Substitutions in a minibinder against the molecular chaperone Tir

The target was the molecular chaperone Tir from Corallococcus.

Target sequence: MTLEEAQRLVQSFMRAHGDTEGSGLNAKGFGGAALGEAQIYFEHAKDSGALKCSALIYRFRDAPRPGVIDGFRAEEKSGTDTGGGKVDYETENKSLFLSRTYGVLPAEQQFKEDLDRLVEASLNWGEEVFNRVADRTVPAK

Starting binder sequence: SGLYKKLSPEDKKVYDEMAKELRSYVRSAPEPTPDDMVNIVHRYIKEKAKTPEGKKALEAFQRKLKRLEAGGEHSKKEMLEEISKIMRELA

Predicted structure:
């Protein structure tokens, strides 16, 4: 999809959540929104035309303990509902996401429904899933 | 969540003793860790909890401390702030 198509798509989503003044994406193809407790980010890649949507699970202050990120990946492999996303850890910013990528422009209503599911899953992953991962990686002695 | 609010006075006393010991540990230890705090709470769960409700509140506190440990290193100030935050969240 073009940057202009991606901007309209993200803008439509943000308007559905009460943001009527934003452009959706900046000229470099980046955007983001806070939706209550949830946070979602957008990146349009000009060369591929792909739109990546990343709902925040958790932002680590320091690098997480060994095995923590693998614990989240194991939860994904076990079939825990990701809201249509994949576990995506960005090491530079110590940020963990549920991410979904669109290579082809989706219908606006489908995009809204997809991202509502993604955001809802990200909140569960930041609470209930993280509790399970932490319990497995930090056993009481 | 209201887990603390629902406790009997006796169970609240055990929970408050645990929180006091955690703060004392962090203030006095040369290199305190959330992992050591998890083990302190574990001792209260095993040795001091009298009711299922009291045990459940202590386990919820311990779970929050496990998340803190999983998230990497923390200063004494950060650990004391986190104890206070957990107390508010479970109140």
């Amino acid at each position: 999809m073009t940057l202009e198509e991606a901007q309209r798509l993200v803008q439509s989503f943000m308007r559905a959540h009460g943001d009527t003044e934003g452009s959706g994406l900046n000229a470099k193809g980046f955007g983001g929104a806070a939706l209550g407790e949830a946070q979602i980010y957008f990146e349009h890649a000009k060369d591929s035309g792909a739109l990546k949507c990343s709902a925040l699970i958790y932002r680590f202050r320091d690098a997480p303990r060994p095995g923590v990120i693998d614990g989240f990946r194991a939860e994904e492999k076990s079939g825990t509902d990701t809201g249509g996303g994949k576990v995506d850890y960005e090491t530079e910013n110590k940020s963990l996401f549920l991410s979904r990528t669109y290579g082809v422009l989706p219908a606006e209503q489908q995009f809204k429904e997809d991202l509502d599911r993604l955001v809802e899953a990200s909140l569960n992953w930041g609470e209930e899933v993280f509790n399970r991962v932490a319990d497995r990686t930090v056993p009481a002695k | 969540s209201g887990l603390y609010k629902k406790l009997s006075p006796e169970d609240k006393k055990v929970y408050d003793e645990m929180a006091k010991e955690l703060r004392s540990y962090v203030r006095s230890a040369p290199e305190p860790t959330p992992d050591d705090m998890v083990n302190i709470v574990h001792r209260y769960i095993k040795e001091k909890a009298k009711t299922p409700e009291g045990k459940k509140a202590l386990e919820a506190f311990q779970r929050k401390l496990k998340r803190l440990e999983a998230g990497g290193e923390h200063s004494k100030k950060e650990m004391l702030e986190e104890i206070s935050k957990i107390m508010r969240e479970l109140a």

All structures and binding outcomes here were computed predictions, not measurements.

Trial 1. K66Q/G71I was predicted to weaken binding greatly, so the starting design remained the current lead. Binder Lys66 had formed a salt bridge with target Asp135, while binder Gly71 grazed the target loop around Ala63. The variant could not be placed reliably, leaving lost charge and added bulk as possible causes.

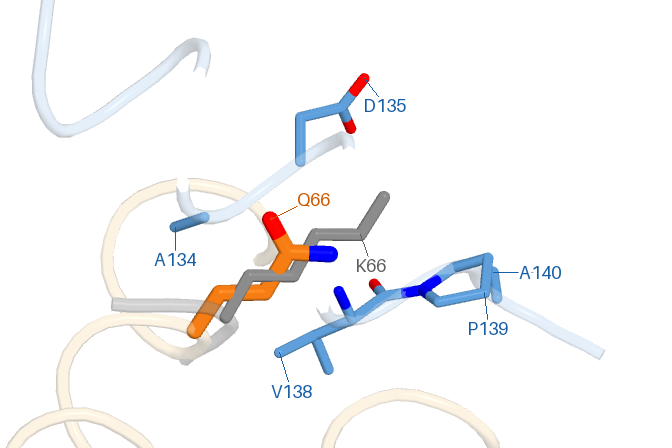
K66Q overlaid on the earlier pose, with the old side chain gray, the new one orange and target residues, including Asp135 and Val138, blue. Each close-up shows one of several predicted models, with close polar atoms joined by dashes; the text follows the consensus of the predictions, so the two can differ.

Trial 2. K64N/E78K also weakened predicted binding sharply and was discarded. Binder Lys64 had only brushed target Glu127, but binder Glu78 had paired with target Arg61. A lysine there might repel the arginine, although no dependable pose emerged to show it.

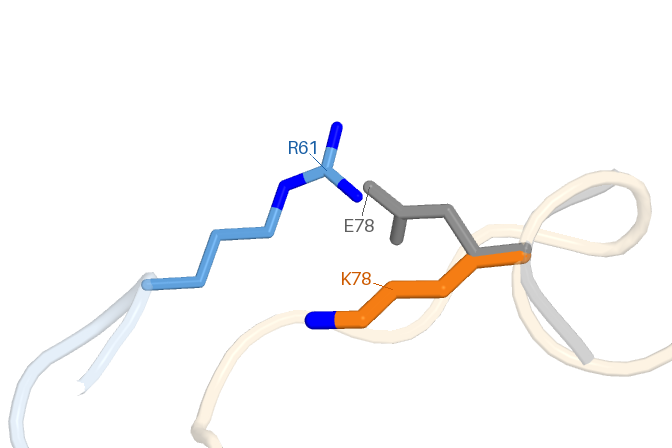
E78K overlaid on the earlier pose beside target Arg61.

Trial 3. R63Q/G71Q was predicted to strengthen binding and became the current lead. Binder Gln63 kept the packing against target Asn131 and added a hydrogen bond to its backbone. In the binder's loop, Gln71 reached target Tyr58, packing and hydrogen bonding there, and elsewhere binder Asp35 gained a salt bridge with target Arg65. Either glutamine could have supplied the benefit.

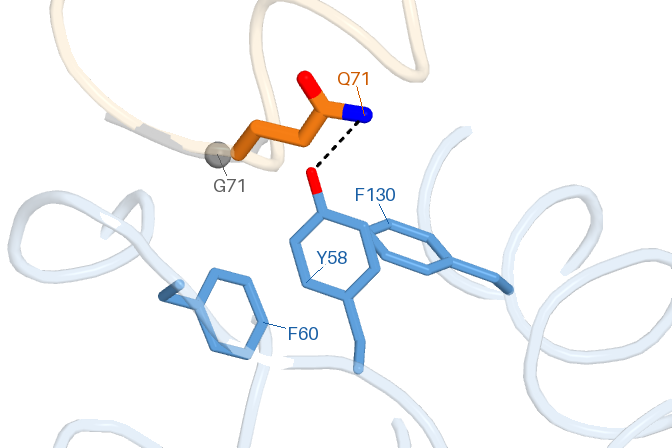
G71Q with target Tyr58, Phe60 and Phe130.

Trial 4. N39D/E69A left predicted binding about the same and was not kept. Binder Asp39 retained a hydrogen bond to the backbone of target Lys141 and added packing. Binder Ala69 gave up the salt bridge with target Arg65 but bonded to that residue through its own backbone, so gains and losses may have balanced.

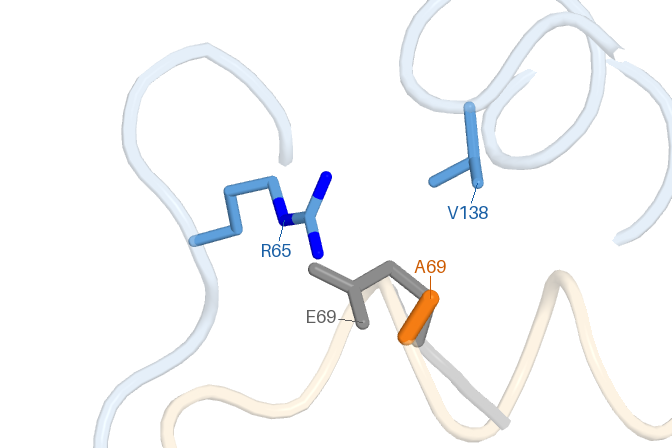
E69A with target Arg65 and Val138.

Trial 5. R67Y/Q71M was predicted to weaken binding severely and was dropped. From the binder's third helix, Arg67 had lain against target Phe130 and hydrogen bonded to target Asn131 and the backbone of Gly126 and Glu127. Tyrosine cannot reproduce that spread of donors, nor methionine the glutamine's bond to target Tyr58, which may explain why no credible pose was found.

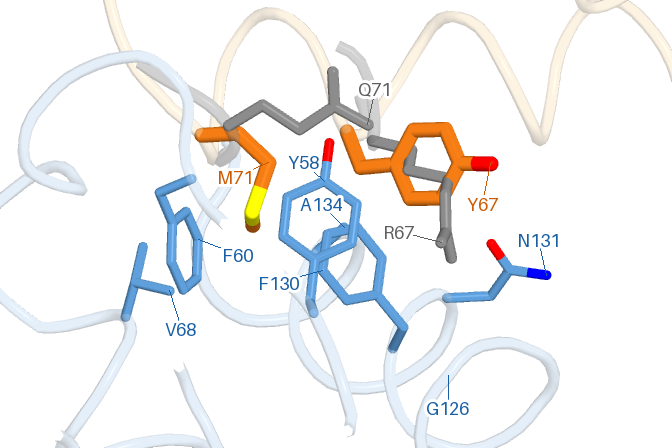
R67Y/Q71M with target Tyr58, Gly126, Phe130 and Asn131.

Trial 6. Q62F/R67A brought another large predicted weakening, leaving the current lead in place. The variant's placement was uncertain. Binder Gln62 had scarcely met target Ala140, so removal of the well-connected binder Arg67 seemed the likelier cause.

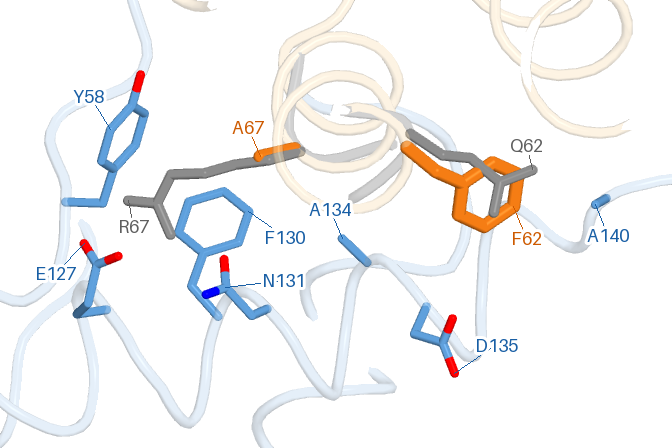
Q62F/R67A overlaid on the earlier pose near target Phe130, Asn131 and Ala140.

Trial 7. A57V/A70V was predicted to weaken binding and was set aside. Binder position 57 made no lasting target contact with either side chain, while binder Val70 added packing against target Val68 and Thr137. However, the salt bridges from binder Asp35 and Glu78 to target Arg65 and Arg61 disappeared. Those losses may have outweighed the packing, but neither valine could be singled out.

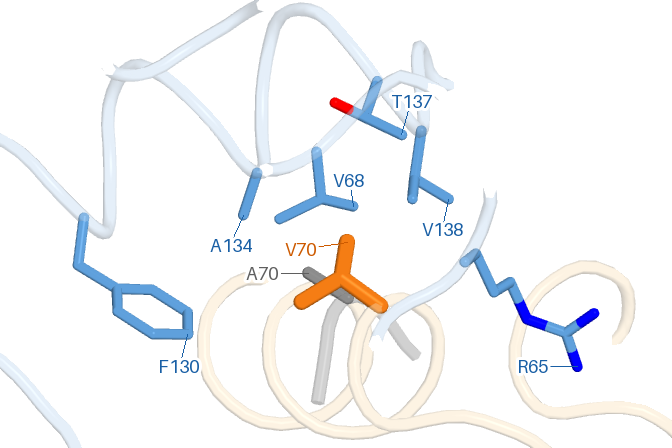
A70V with target Val68, Phe130, Ala134 and Thr137.

Trial 8. E69A/A70V was predicted to strengthen binding greatly and became the current lead. Binder Val70 nestled among target Val68, Phe130, Ala134 and Thr137, a largely nonpolar patch, and this time the salt bridge of binder Asp35 survived. Binder Ala69 made a backbone hydrogen bond to target Arg65, and binder Gln63 gained a bond to target Asp135. Each substitution had appeared earlier in a pair that brought no gain, suggesting that the accompanying change mattered.

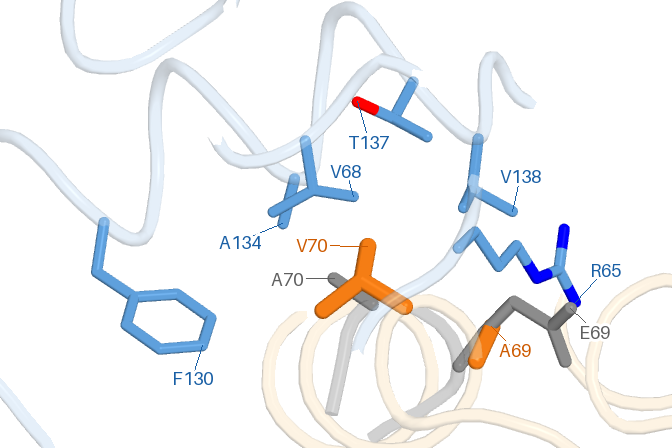
E69A/A70V with target Arg65, Val68, Phe130 and Val138.

Trial 9. R67P/V70E weakened predicted binding drastically and was rejected. No trustworthy pose remained. Proline probably disturbed the binder's helix as well as removing the arginine's bonds, and glutamate would have brought a charge into the patch that valine had filled.

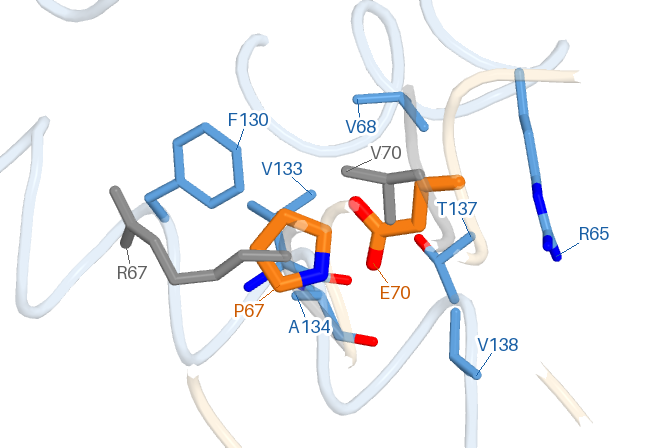
R67P/V70E overlaid on the earlier pose near target Val68, Phe130 and Ala134.

Trial 10. H42E/Q63R made little difference to predicted binding, and the current lead stood. Binder Glu42 still touched target Ala140 but not Lys141, while binder Arg63 rested on target Asn131 without the glutamine's hydrogen bonds. Those bonds thus appeared dispensable, hinting that G71Q had mattered more in trial 3.

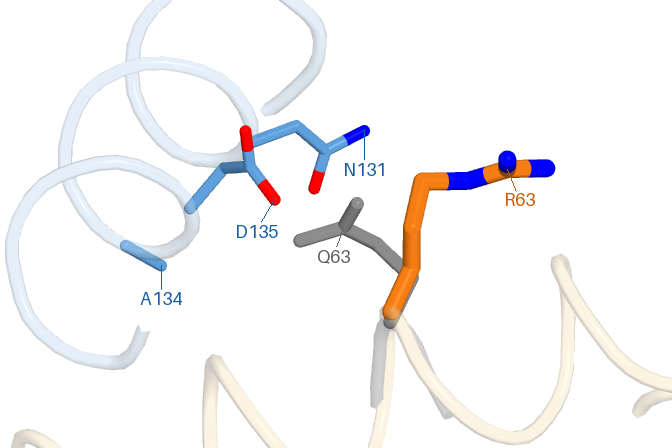
Q63R with target Asn131, Ala134 and Asp135.

Trial 11. Q63H/R67L was predicted to weaken binding greatly and was not kept. Binder His63 still hydrogen bonded to target Asn131, whereas binder Leu67 preserved only the packing on target Phe130. Since position 63 had just tolerated a change, the arginine's missing hydrogen bonds were the more plausible cause.

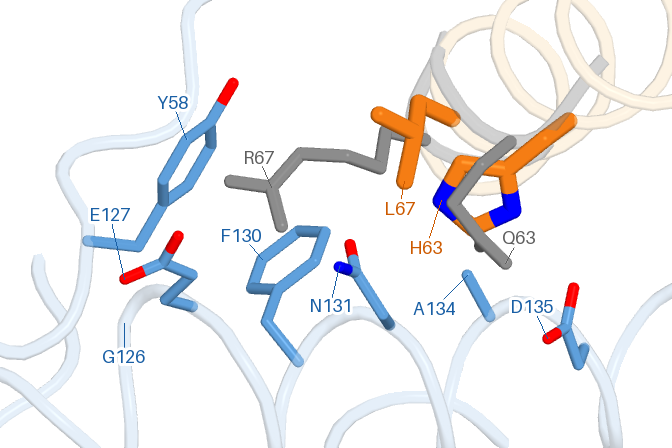
Q63H/R67L with target Gly126, Glu127, Phe130 and Asn131.

Trial 12. With V38M/G72I, predicted binding was far weaker, and the pair was dropped. Binder Val38 had rested on target Ala140, and binder Gly72 had made a backbone-to-backbone hydrogen bond with target Ala63. Larger residues may have upset these close approaches, but the modelled complex was too uncertain to tell.

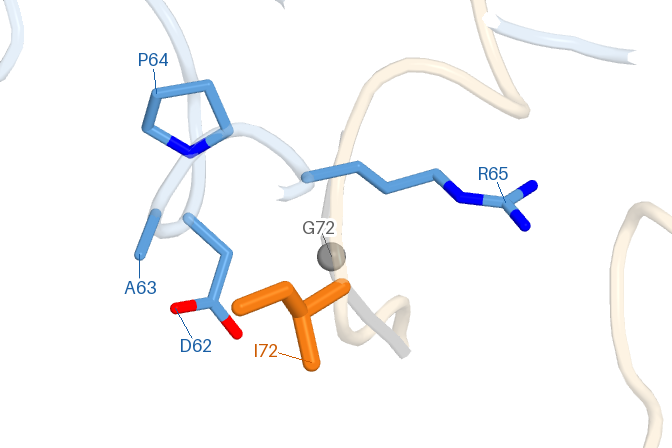
G72I with target Asp62, Ala63, Pro64 and Arg65.

Trial 13. K66E/R67E was predicted to weaken binding severely and was discarded. Binder Glu66 faced target Asp135 with a like charge where a salt bridge had been. Binder Glu67 touched target Phe130 but could not donate the arginine's hydrogen bonds. This acidic target helix appeared to suit positive partners.

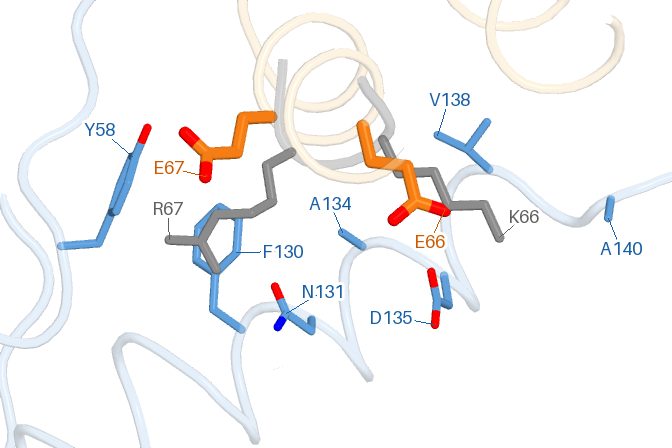
K66E/R67E with target Phe130, Asn131 and Asp135.

Trial 14. D35E/Q71A weakened predicted binding and was not adopted. Binder Glu35 maintained the salt bridge with target Arg65, but binder Ala71 no longer reached target Tyr58 and only skimmed Phe60. The shortened loop side chain probably accounted for the decline.

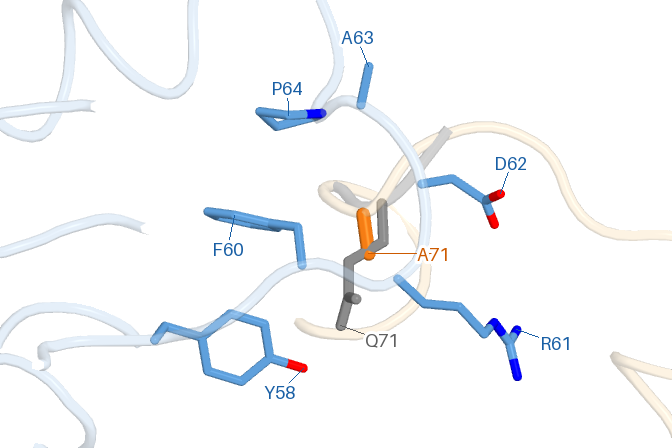
Q71A with target Tyr58, Phe60 and Ala63.

Trial 15. D35Q/A69V was likewise predicted to weaken binding, so the current lead stayed. Binder Gln35 exchanged the salt bridge with target Arg65 for a hydrogen bond to the backbone of target Pro139. Binder Val69 packed against that arginine, but the backbone bonds to it from binder positions 69 and 70 were lost. Packing apparently did not replace these polar contacts.

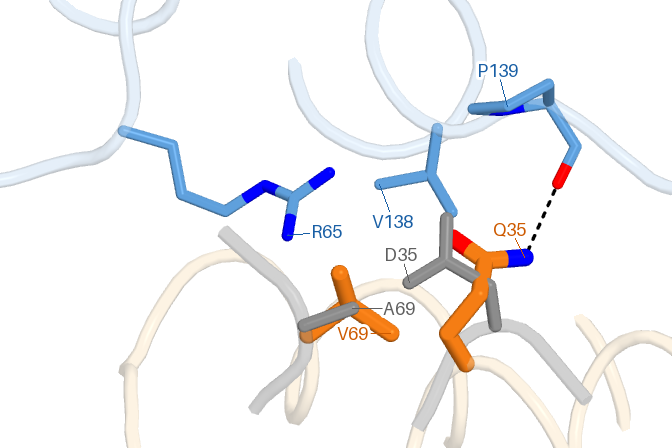
D35Q/A69V with target Arg65, Val138 and Pro139.

Trial 16. N39W/Q63Y caused a large fall in predicted binding and was rejected. Binder Trp39 lay against target Ala140 and Lys141, and binder Tyr63 against target Asn131 and Asp135, both without the former hydrogen bonds. Given trial 10, the lost bond to the target's Lys141 backbone, or the bulk of either ring, offered the likelier explanation.

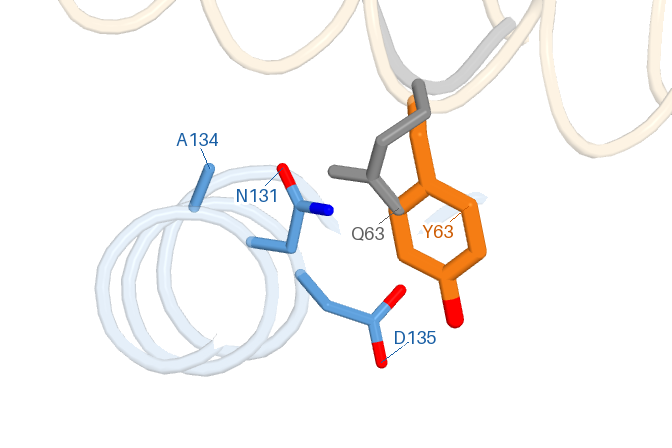
Q63Y with target Asn131, Ala134 and Asp135.

Trial 17. N39D/L68Y was predicted to strengthen binding and became the current lead. Binder Asp39 held the bond to the backbone of target Lys141 and also packed against this positively charged residue. Binder Tyr68 lightly touched target Arg61, where leucine had made no consistent contact, and binder Gln71 gained a bond to that arginine's backbone. N39D had been part of a neutral pair in trial 4, so the credit remained unresolved.

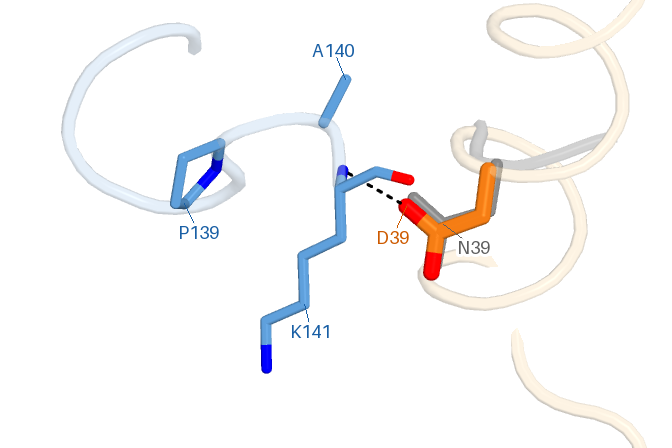
N39D with target Pro139, Ala140 and Lys141.

Trial 18. D35W/R67Y was predicted to weaken binding sharply and was dropped. Binder Trp35 gained packing but lost the salt bridge with target Arg65. Binder Tyr67 kept contact with target Phe130 and the Gly126 backbone, but not Glu127 or Asn131. The binder shifted, and its Asp39 lost the bond to target Lys141, suggesting that the rings fitted poorly in the original arrangement.

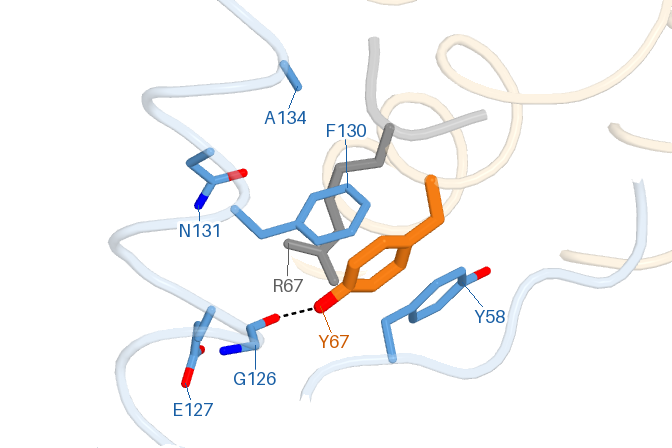
R67Y with target Tyr58, Gly126 and Phe130.

Trial 19. K66M/G72Y greatly weakened predicted binding and was not kept. Binder Met66 touched target Asp135 but could form no salt bridge. Binder Tyr72 retained the backbone bond to target Ala63 and added packing nearby, yet binder Gln71 lost its bond to target Tyr58, and binder Glu78 approached the like-charged target Asp62. Either substitution could have been responsible.

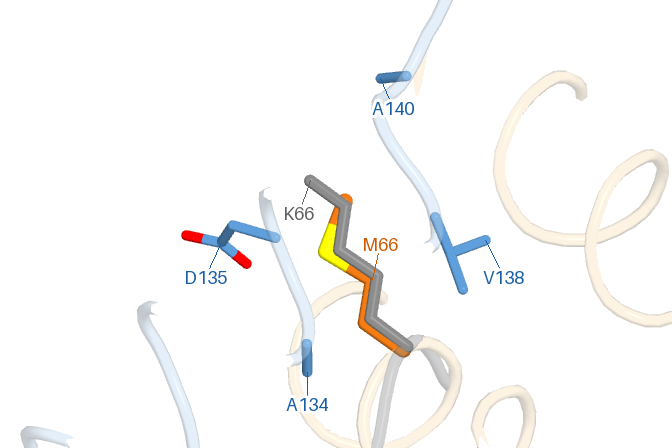
K66M with target Ala134, Asp135 and Val138.

The best design overall came from trial 17 and carried N39D/R63Q/L68Y/E69A/A70V/G71Q. Its interface was modelled with confidence, and it was predicted to bind far more strongly than the starting design.

Final binder sequence: SGLYKKLSPEDKKVYDEMAKELRSYVRSAPEPTPDDMVDIVHRYIKEKAKTPEGKKALEAFQQKLKRYAVQGEHSKKEMLEEISKIMRELA

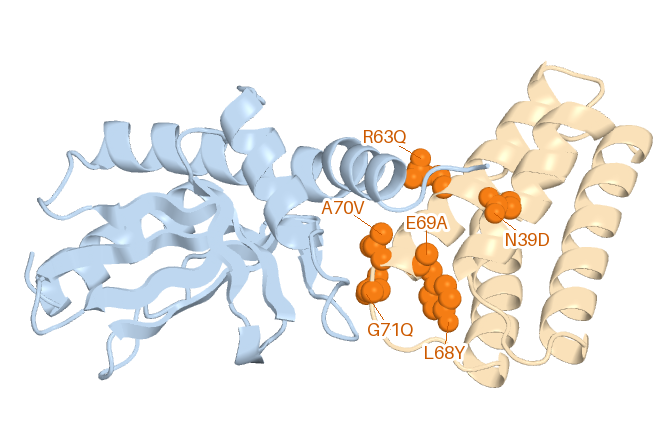
The final complex, with the target pale blue, the binder pale orange and side chains that differ from the start as orange spheres.

The predictions favored an interface centered on the binder's third helix, with Lys66 opposite target Asp135 and Arg67 lying on target Phe130 while donating hydrogen bonds around it. They favored small binder Ala69 together with Val70, which filled the nonpolar patch beside target Val68. In the following binder loop, polar Gln71 reached target Tyr58, and Gly72 met the backbone of target Ala63. From the binder's second helix, acidic Asp35 and Asp39 faced target Arg65 and Lys141, with compact binder Val38 against target Val138 and Ala140. Binder positions 42 and 63 tolerated some polar exchange.

The predictions disfavored every variant that replaced binder Lys66, Arg67 or Gly72, removed Gln71 or the charge at 35, or put large aromatic residues at 35, 39 or 63. Variants with a charge at binder position 70 or a reversed charge at 78 also fared poorly. Because substitutions always came in pairs, these preferences for individual positions remained inferences.